# Mutating a minibinder against a DUF695 domain

The target is a DUF695 domain-containing protein from Bacteroidota.

Target sequence: MNQEKYAVDIDNTTQVYEFVSVGSKGAIQKLVQYTPLDENREFFNLGFGDKDPVSGKLNDLTVTNNGDTQKILATVADTVLHFTARYPDVWVFATGSTPARTRLYRMGITNHLNEIENKFEVLGLTNDGWQSFETGINYEAFLVKRKS

Starting binder sequence: MKSKKELIKLVFEFIMIIKKINPNNYDTYFDEFQKKILKGLSKPEIPFVLYVFVLLFRLKRQGKSEEEIRKYYEKLEKKYQ

Predicted complex (target, then binder):
Amino acid sequence: MNQEKYAVDIDNTTQVYEFVSVGSKGAIQKLVQYTPLDENREFFNLGFGDKDPVSGKLNDLTVTNNGDTQKILATVADTVLHFTARYPDVWVFATGSTPARTRLYRMGITNHLNEIENKFEVLGLTNDGWQSFETGINYEAFLVKRKS
Amino acid sequence: MKSKKELIKLVFEFIMIIKKINPNNYDTYFDEFQKKILKGLSKPEIPFVLYVFVLLFRLKRQGKSEEEIRKYYEKLEKKYQ
Repeated sequence: MNQEKYAVDIDNTTQVYEFVSVGSKGAIQKLVQYTPLDENREFFNLGFGDKDPVSGKLNDLTVTNNGDTQKILATVADTVLHFTARYPDVWVFATGSTPARTRLYRMGITNHLNEIENKFEVLGLTNDGWQSFETGINYEAFLVKRKS
Repeated sequence: MKSKKELIKLVFEFIMIIKKINPNNYDTYFDEFQKKILKGLSKPEIPFVLYVFVLLFRLKRQGKSEEEIRKYYEKLEKKYQ
């Protein structure tokens, strides 16, 4: 991604990404986490949200508007590139636990669509199941995988 | 490998059983779903189960009654017979 993004700290497994959003509401710690969904580690969940300052765990119910939405989206997109470079044969699942979070993910995909479609197969979920991503459609969830 | 009807039932029963977890706390709710349902499934079953989960969980998050969720579950079962 050629857009401005936050610097991220990456854990030893390449599955946990931490950064600090700085904006109108101050400094807010953010987490992107990739956790396996199945025993064979063929599917991973992308979790994104604020880092709870006490537990250190992800709180993905909050969509904090620090005035930096595009920088956040570029940062999260970069973690997808980084994670899937390390694990190139997996699907990444992302869902909006709220309508606001779902719109955030759709915005991120749309803003980077040309680059994403060159490197990834992108599926969006409708009431009728998974389909190839199309702009202008409201999706409930996403699955993305690097093209071989 | 489970049939689509069996997978829909599995997700529906999970949604109905897990009453102690606030559905607004998505991470905790999804972690239980992963542990109890997804962990035991094969690769071809995962995308369909994620689809069913997202649809039924949305209704739960919206505060729909158990009867309303059951009606939607029955609609899904019929669609995928």

All structures and outcomes here are computed predictions; nothing was measured.

## 1. D31L+K35Q

D31L+K35Q is computed to be about neutral, so the starting design stays. Both positions lie on binder helix 2, and neither engages the target steadily before or after mutation, which probably explains the indifference to losing their charges.

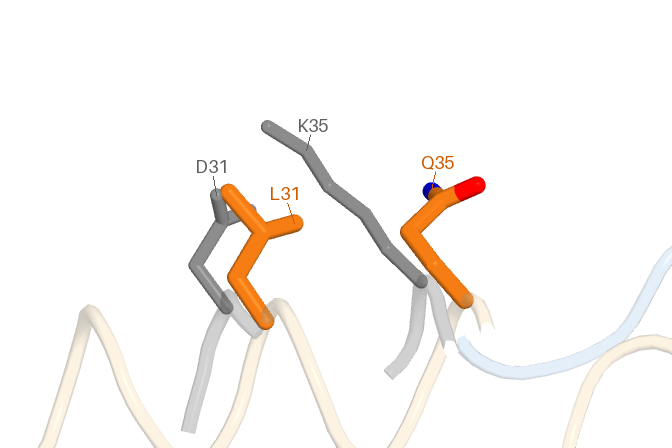
D31L+K35Q, with old side chains gray and new ones orange; target residues, blue in other close-ups, are too distant to appear. In every panel, a dashed line is a polar contact in that particular model; the text follows the consensus of the predictions, so the two can differ.

## 2. D27L+L38V+Y51H

D27L+L38V+Y51H is a better predicted binder and becomes the best design so far. On helix 2, binder D27 sits beside the like-charged target D60; leucine removes that charge and also reaches target L58. Binder V38 keeps the contact with target L37. On helix 3, H51 covers less than tyrosine but still hydrogen-bonds to the target N127 backbone. Relief of repulsion is a plausible cause, though no mutation is tested alone.

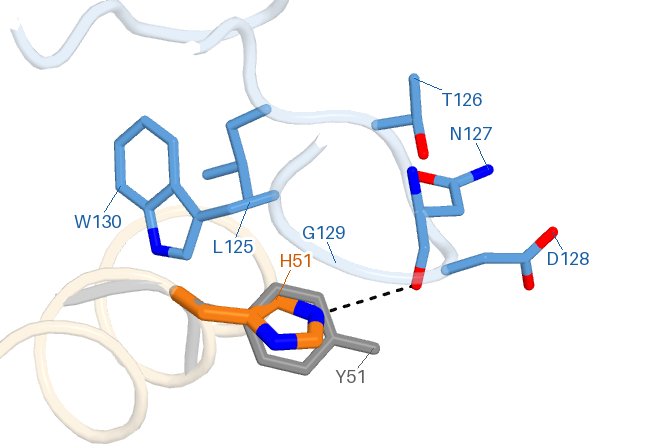
Y51H beside target residues L125 through W130.

## 3. R61H+Y80F

The R61H+Y80F variant is computed to be unfavorable and is dropped. Binder R61, on helix 3, hydrogen-bonds to the target S97 backbone, whereas the shorter histidine only grazes that residue. On helix 4, Y80F gives up a marginal contact with target D128. The missing hydrogen bond may contribute.

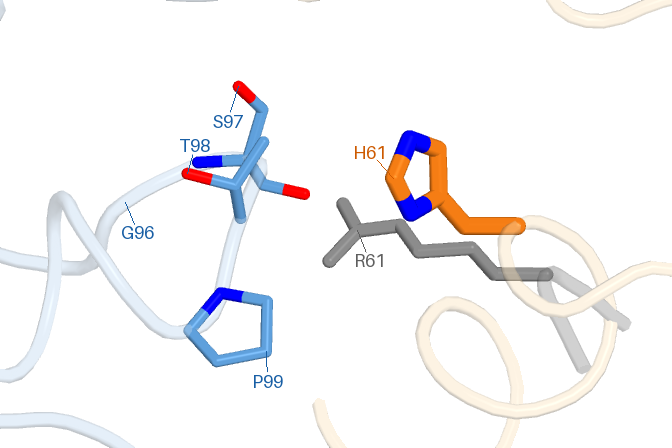
R61H near target G96, S97, T98 and P99.

## 4. L27V+F30E+L50A

L27V+F30E+L50A gives a much poorer predicted binder. Binder V27 loses target L58 and D60, and E30 abandons target L37, N45 and F93 for T35. On helix 3, A50 still meets target L37 and F93, but with less bulk. The binder shifts position, as one might expect when a largely hydrophobic patch receives smaller side chains and a charge.

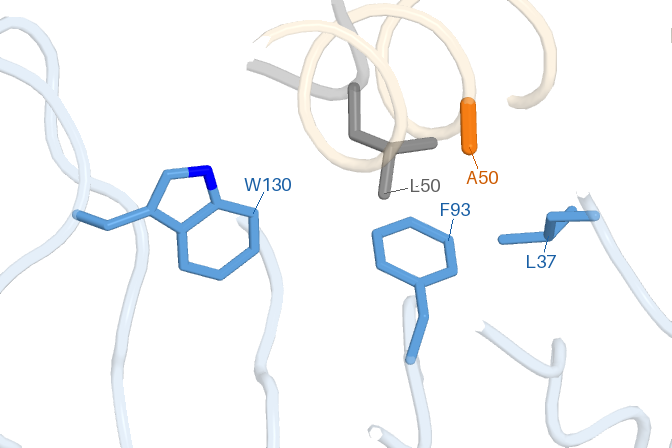
L50A with target L37, F93 and W130.

## 5. P23Y+F30L+H51N

P23Y+F30L+H51N is computed to be strongly unfavorable. The new tyrosine, in a binder loop, reaches target L61 and T98. However, binder L30 loses target F93, and N51 retains target L125 without the G129 contact or the bond to N127. These losses seem to outweigh anything gained at the loop.

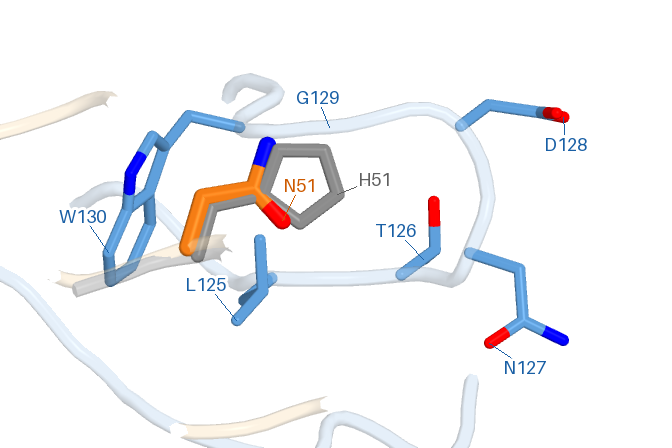
H51N against the target stretch from L125 to W130.

## 6. F53Y+L55F

With F53Y+L55F, the design is a better predicted binder, and both helix 3 mutations are carried forward. Binder L55 touches only target N127, while phenylalanine spreads across target L125, T126, N127 and E140. Position 53 makes no lasting target contact either way. The broader ring is a tempting explanation, but it is not isolated, and the gain comes despite binder R58 and R61 losing hydrogen bonds.

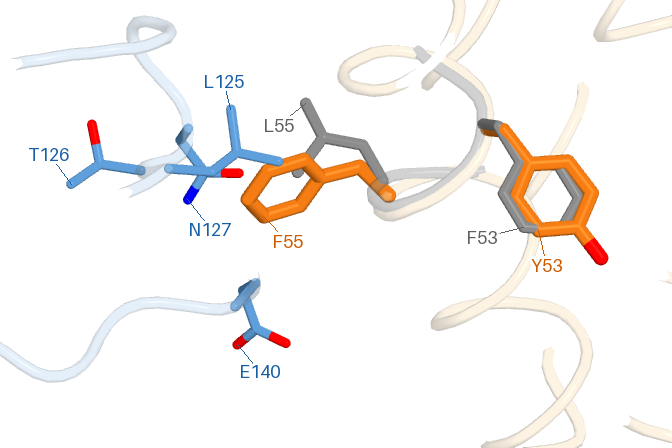
F53Y+L55F with target L125, T126, N127 and E140.

## 7. F30V+R61M

F30V+R61M is a far poorer predicted binder than the best design so far. Binder V30 keeps target N45 but loses L37 and F93, while M61 trades glancing contacts for one with target L61. The binder's hydrogen bonds to the backbone of target L37 and E39 also disappear. Valine is probably too small to replace the ring.

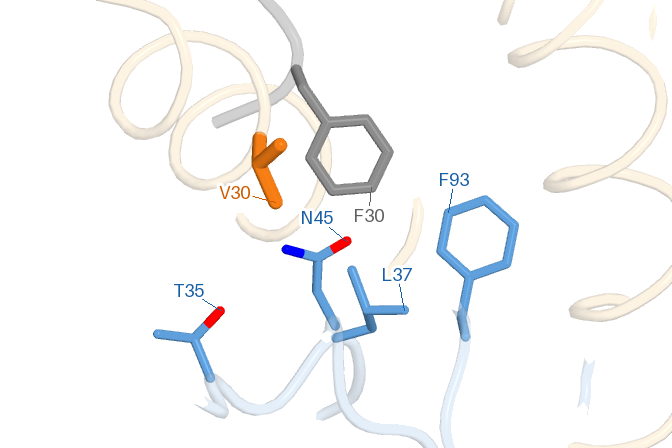
F30V facing target T35, L37, N45 and F93.

## 8. Q34R+K39Q

Predicted binding is essentially unchanged by Q34R+K39Q, which is not kept. On helix 2, R34 loses glutamine's bond to the target L37 backbone but lies against target T35 and L37. In the binder loop, Q39 preserves the hydrogen bond with target E39, understandably, since it joins two backbones.

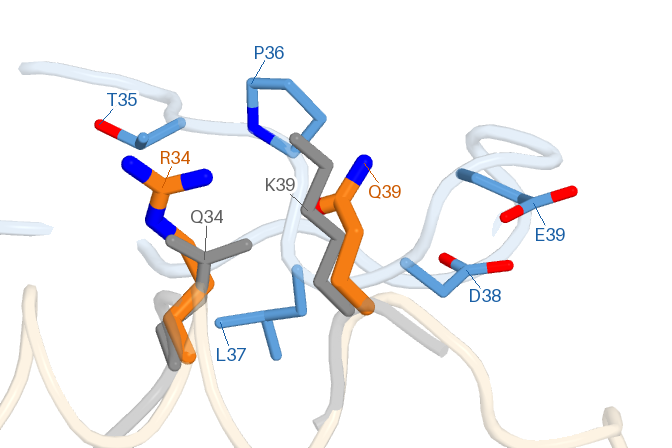
Q34R+K39Q along target residues T35 through E39.

## 9. Q34V+H51W

Q34V+H51W is computed to be unfavorable. Binder V34 still touches target L37, but its side chain cannot hydrogen-bond. W51 adds bonds to the backbone of target T126 and N127 and reaches target D128, which loses its salt bridge to binder K79. Tryptophan's extra contacts apparently do not repay the lost polar interactions.

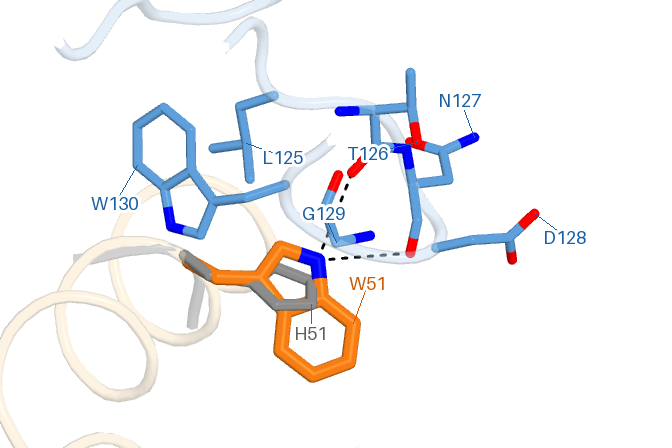
H51W beside target residues L125 through W130.

## 10. Y26F+L27F+L41A

Combining Y26F+L27F+L41A yields a poorer predicted binder. Without its hydroxyl, F26 on helix 2 keeps target L61 but loses S97. Binder F27 meets the same partners as leucine, and A41 in the loop gives up a faint contact with target D38. The backbone bond between binder K39 and target E39 also goes. None of these modest changes stands out as the cause.

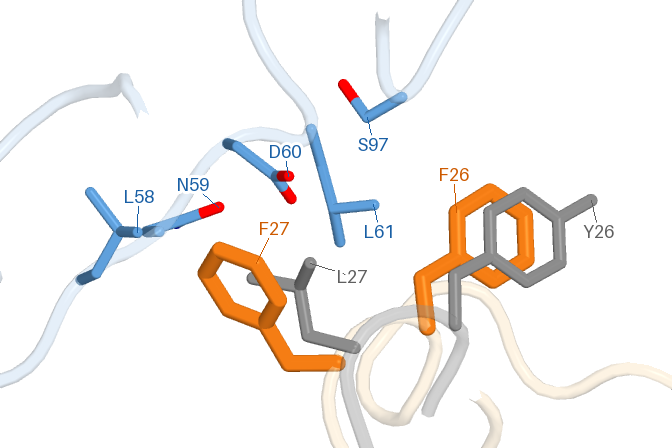
Y26F+L27F with target L58, N59, D60, L61 and S97.

## 11. N24V+L27Q+P47F

The N24V+L27Q+P47F variant is computed to be unfavorable. Binder loop residue V24 gains a backbone bond to target D60, and Q27 hydrogen-bonds to target N45 and D60. On helix 3, F47 keeps proline's interactions and adds packing against target W91, W130 and L143. Binder Q34 loses its bond to target L37 and V38 moves off that residue, but with so much gained, the contacts do not readily explain the result.

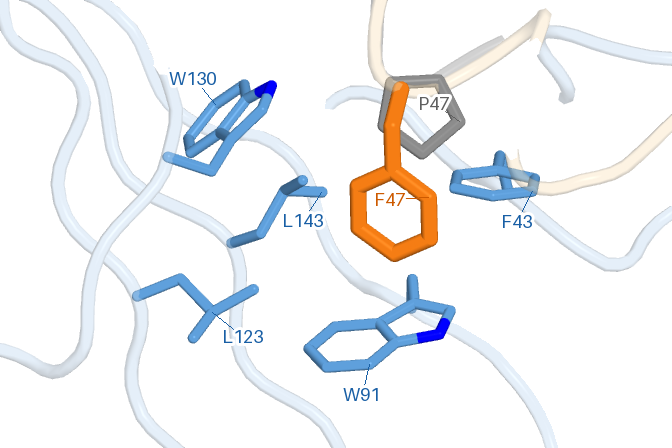
P47F among target F43, W91, L123, W130 and L143.

## 12. L27A+F30Y

L27A+F30Y makes a much poorer predicted binder. Binder A27 no longer reaches target L58 or D60. Y30 gains a hydrogen bond to target N45 but loses target F93, perhaps because accommodating the hydroxyl displaces the ring. Either loss of packing could be responsible.

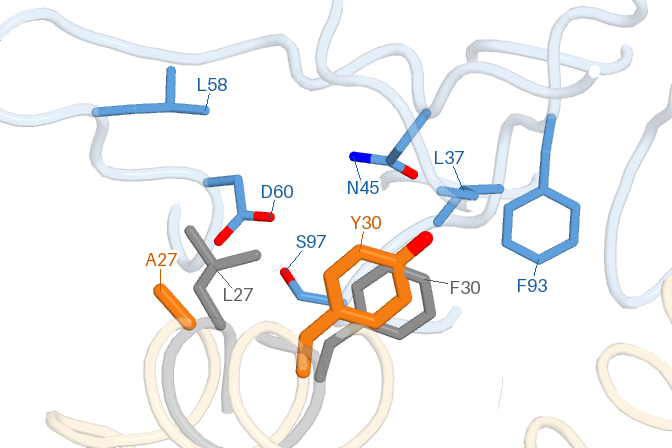
L27A+F30Y with target L37, N45, L58, D60 and F93.

## 13. Y26D+H51A

Y26D+H51A is computed to be highly unfavorable. Binder D26 only brushes target L61 and S97, where tyrosine rests against both. A51 touches target L125 and W130 but loses G129, and binder F55 parts from target E140. Removing two rings probably leaves both patches poorly covered.

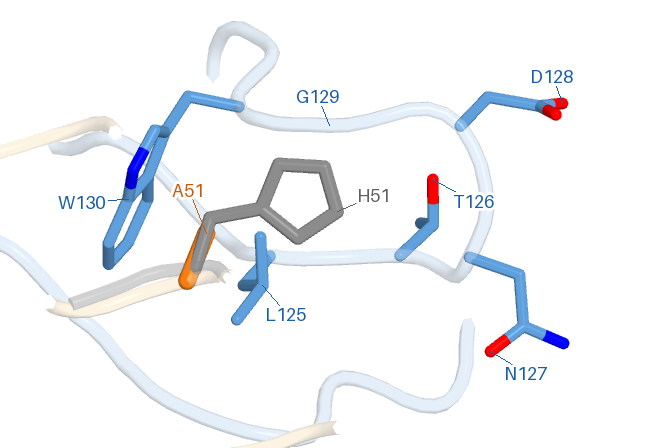
H51A opposite target residues L125 through W130.

## 14. K39F+I46M+H51E

For K39F+I46M+H51E, the result is a far poorer predicted binder. Binder F39 stays against target E39 without the backbone bond, while M46 on helix 3 adds target L37 to its partners. E51 loses target G129, and the salt bridge from binder K79 to target D128 breaks. A carboxylate may be unwelcome near that acidic loop.

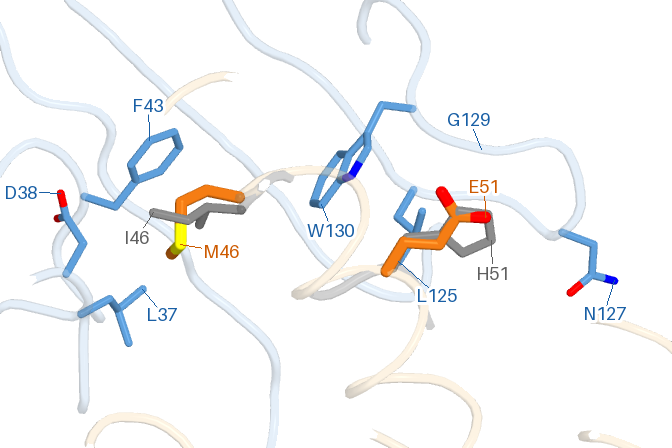
I46M+H51E with target L37, D38, F43, L125 and G129.

## 15. Q34D+V38Q

Q34D+V38Q is computed to be very unfavorable. Binder D34 loses the bond to the target L37 backbone and only skims target L37, D38 and E39, while Q38 has no stable partner. The likely trouble is an acid placed near two acids, together with the loss of nonpolar cover for target L37.

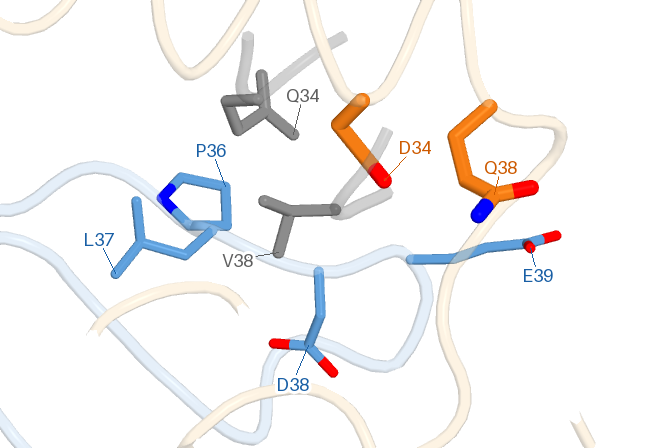
Q34D+V38Q beside target P36, L37, D38 and E39.

## 16. K43R+I46Y+H51M

K43R+I46Y+H51M, all on helix 3, is a much poorer predicted binder. Binder R43 gains a salt bridge with target E42, and Y46 keeps target D38 and F43. M51 loses target G129, and binder K39 loses its backbone bond to target E39. Those losses may matter, although they hardly account for the size of the drop.

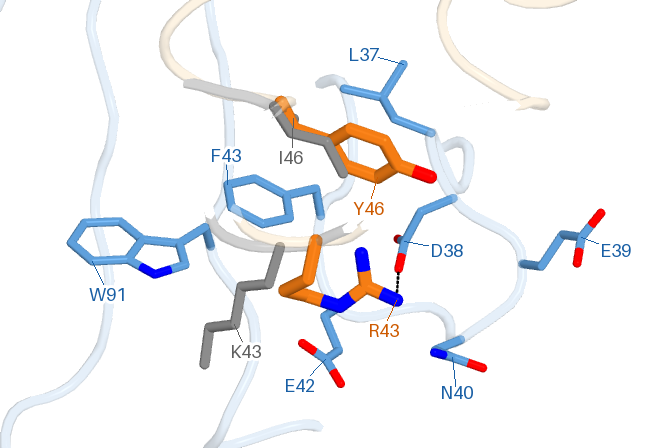
K43R+I46Y near target D38, E39, E42, F43 and W91.

## 17. F55L+Y72R

F55L+Y72R is computed to be roughly neutral and is not adopted. Binder L55 retreats to target N127 alone, and on helix 4, R72 loses tyrosine's hydrogen bond to that residue. The contacts do not explain this tolerance, which cautions against crediting F55 alone for the gain in variant 6.

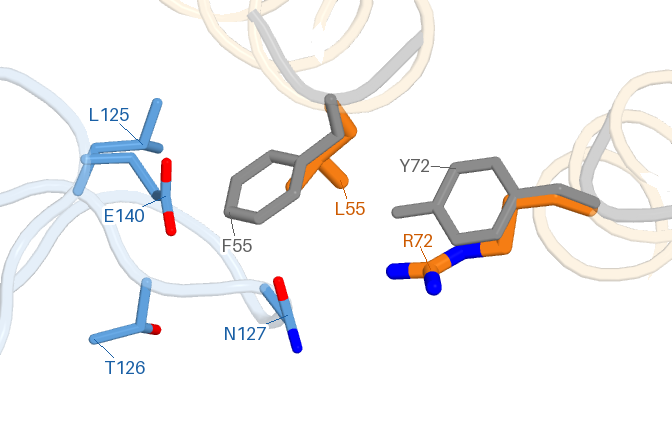
F55L+Y72R with target L125, T126, N127 and E140.

## The resulting design and what the target favors

The best design overall is variant 6, a better predicted binder than the start, carrying D27L+L38V+Y51H+F53Y+L55F.

Final binder sequence: MKSKKELIKLVFEFIMIIKKINPNNYLTYFDEFQKKIVKGLSKPEIPFVLHVYVFLFRLKRQGKSEEEIRKYYEKLEKKYQ

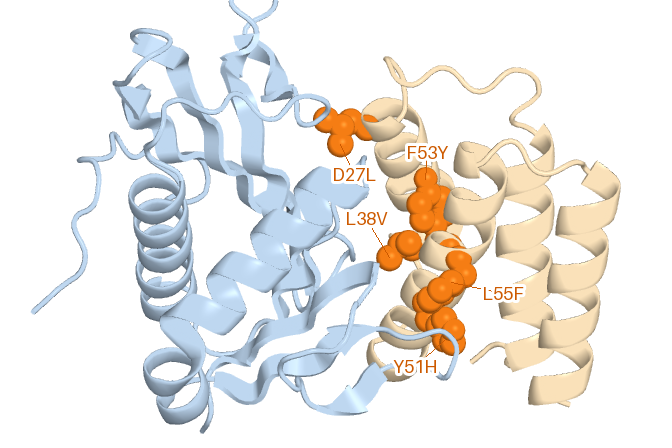
The final complex, with the target pale blue, the binder pale orange and side chains that differ from the start as orange spheres.

The predictions favor a hydrophobic center supplied by binder helices 2 and 3, with F30 and L50 against target L37 and F93, V38 on target L37, and I46 and P47 on target F43. Phenylalanine looks especially suitable at position 30: every variant replacing it loses that position's contact with target F93 and fares much worse, though always alongside other mutations.

Around this center, the favored binder has leucine at 27 beside target L58 and D60, tyrosine at 26 across target L61 and S97, and histidine at 51 against target L125 and G129. Binder Q34 and K39 hydrogen-bond to the target backbone, although Q34R+K39Q is tolerated. Position 55 accepts phenylalanine or, at least alongside Y72R, leucine. Binder R58 and K79 supply positive partners for target E140 and D128.

The predictions argue against shrinking the central hydrophobic side chains, making position 38 polar, or placing acids at binder positions 26, 27, 30, 34 and 51, which face nonpolar patches or acidic loops. Added bulk and extra hydrogen bonds do not reliably improve predicted binding, particularly when contacts along target L37 to E39 are lost in exchange.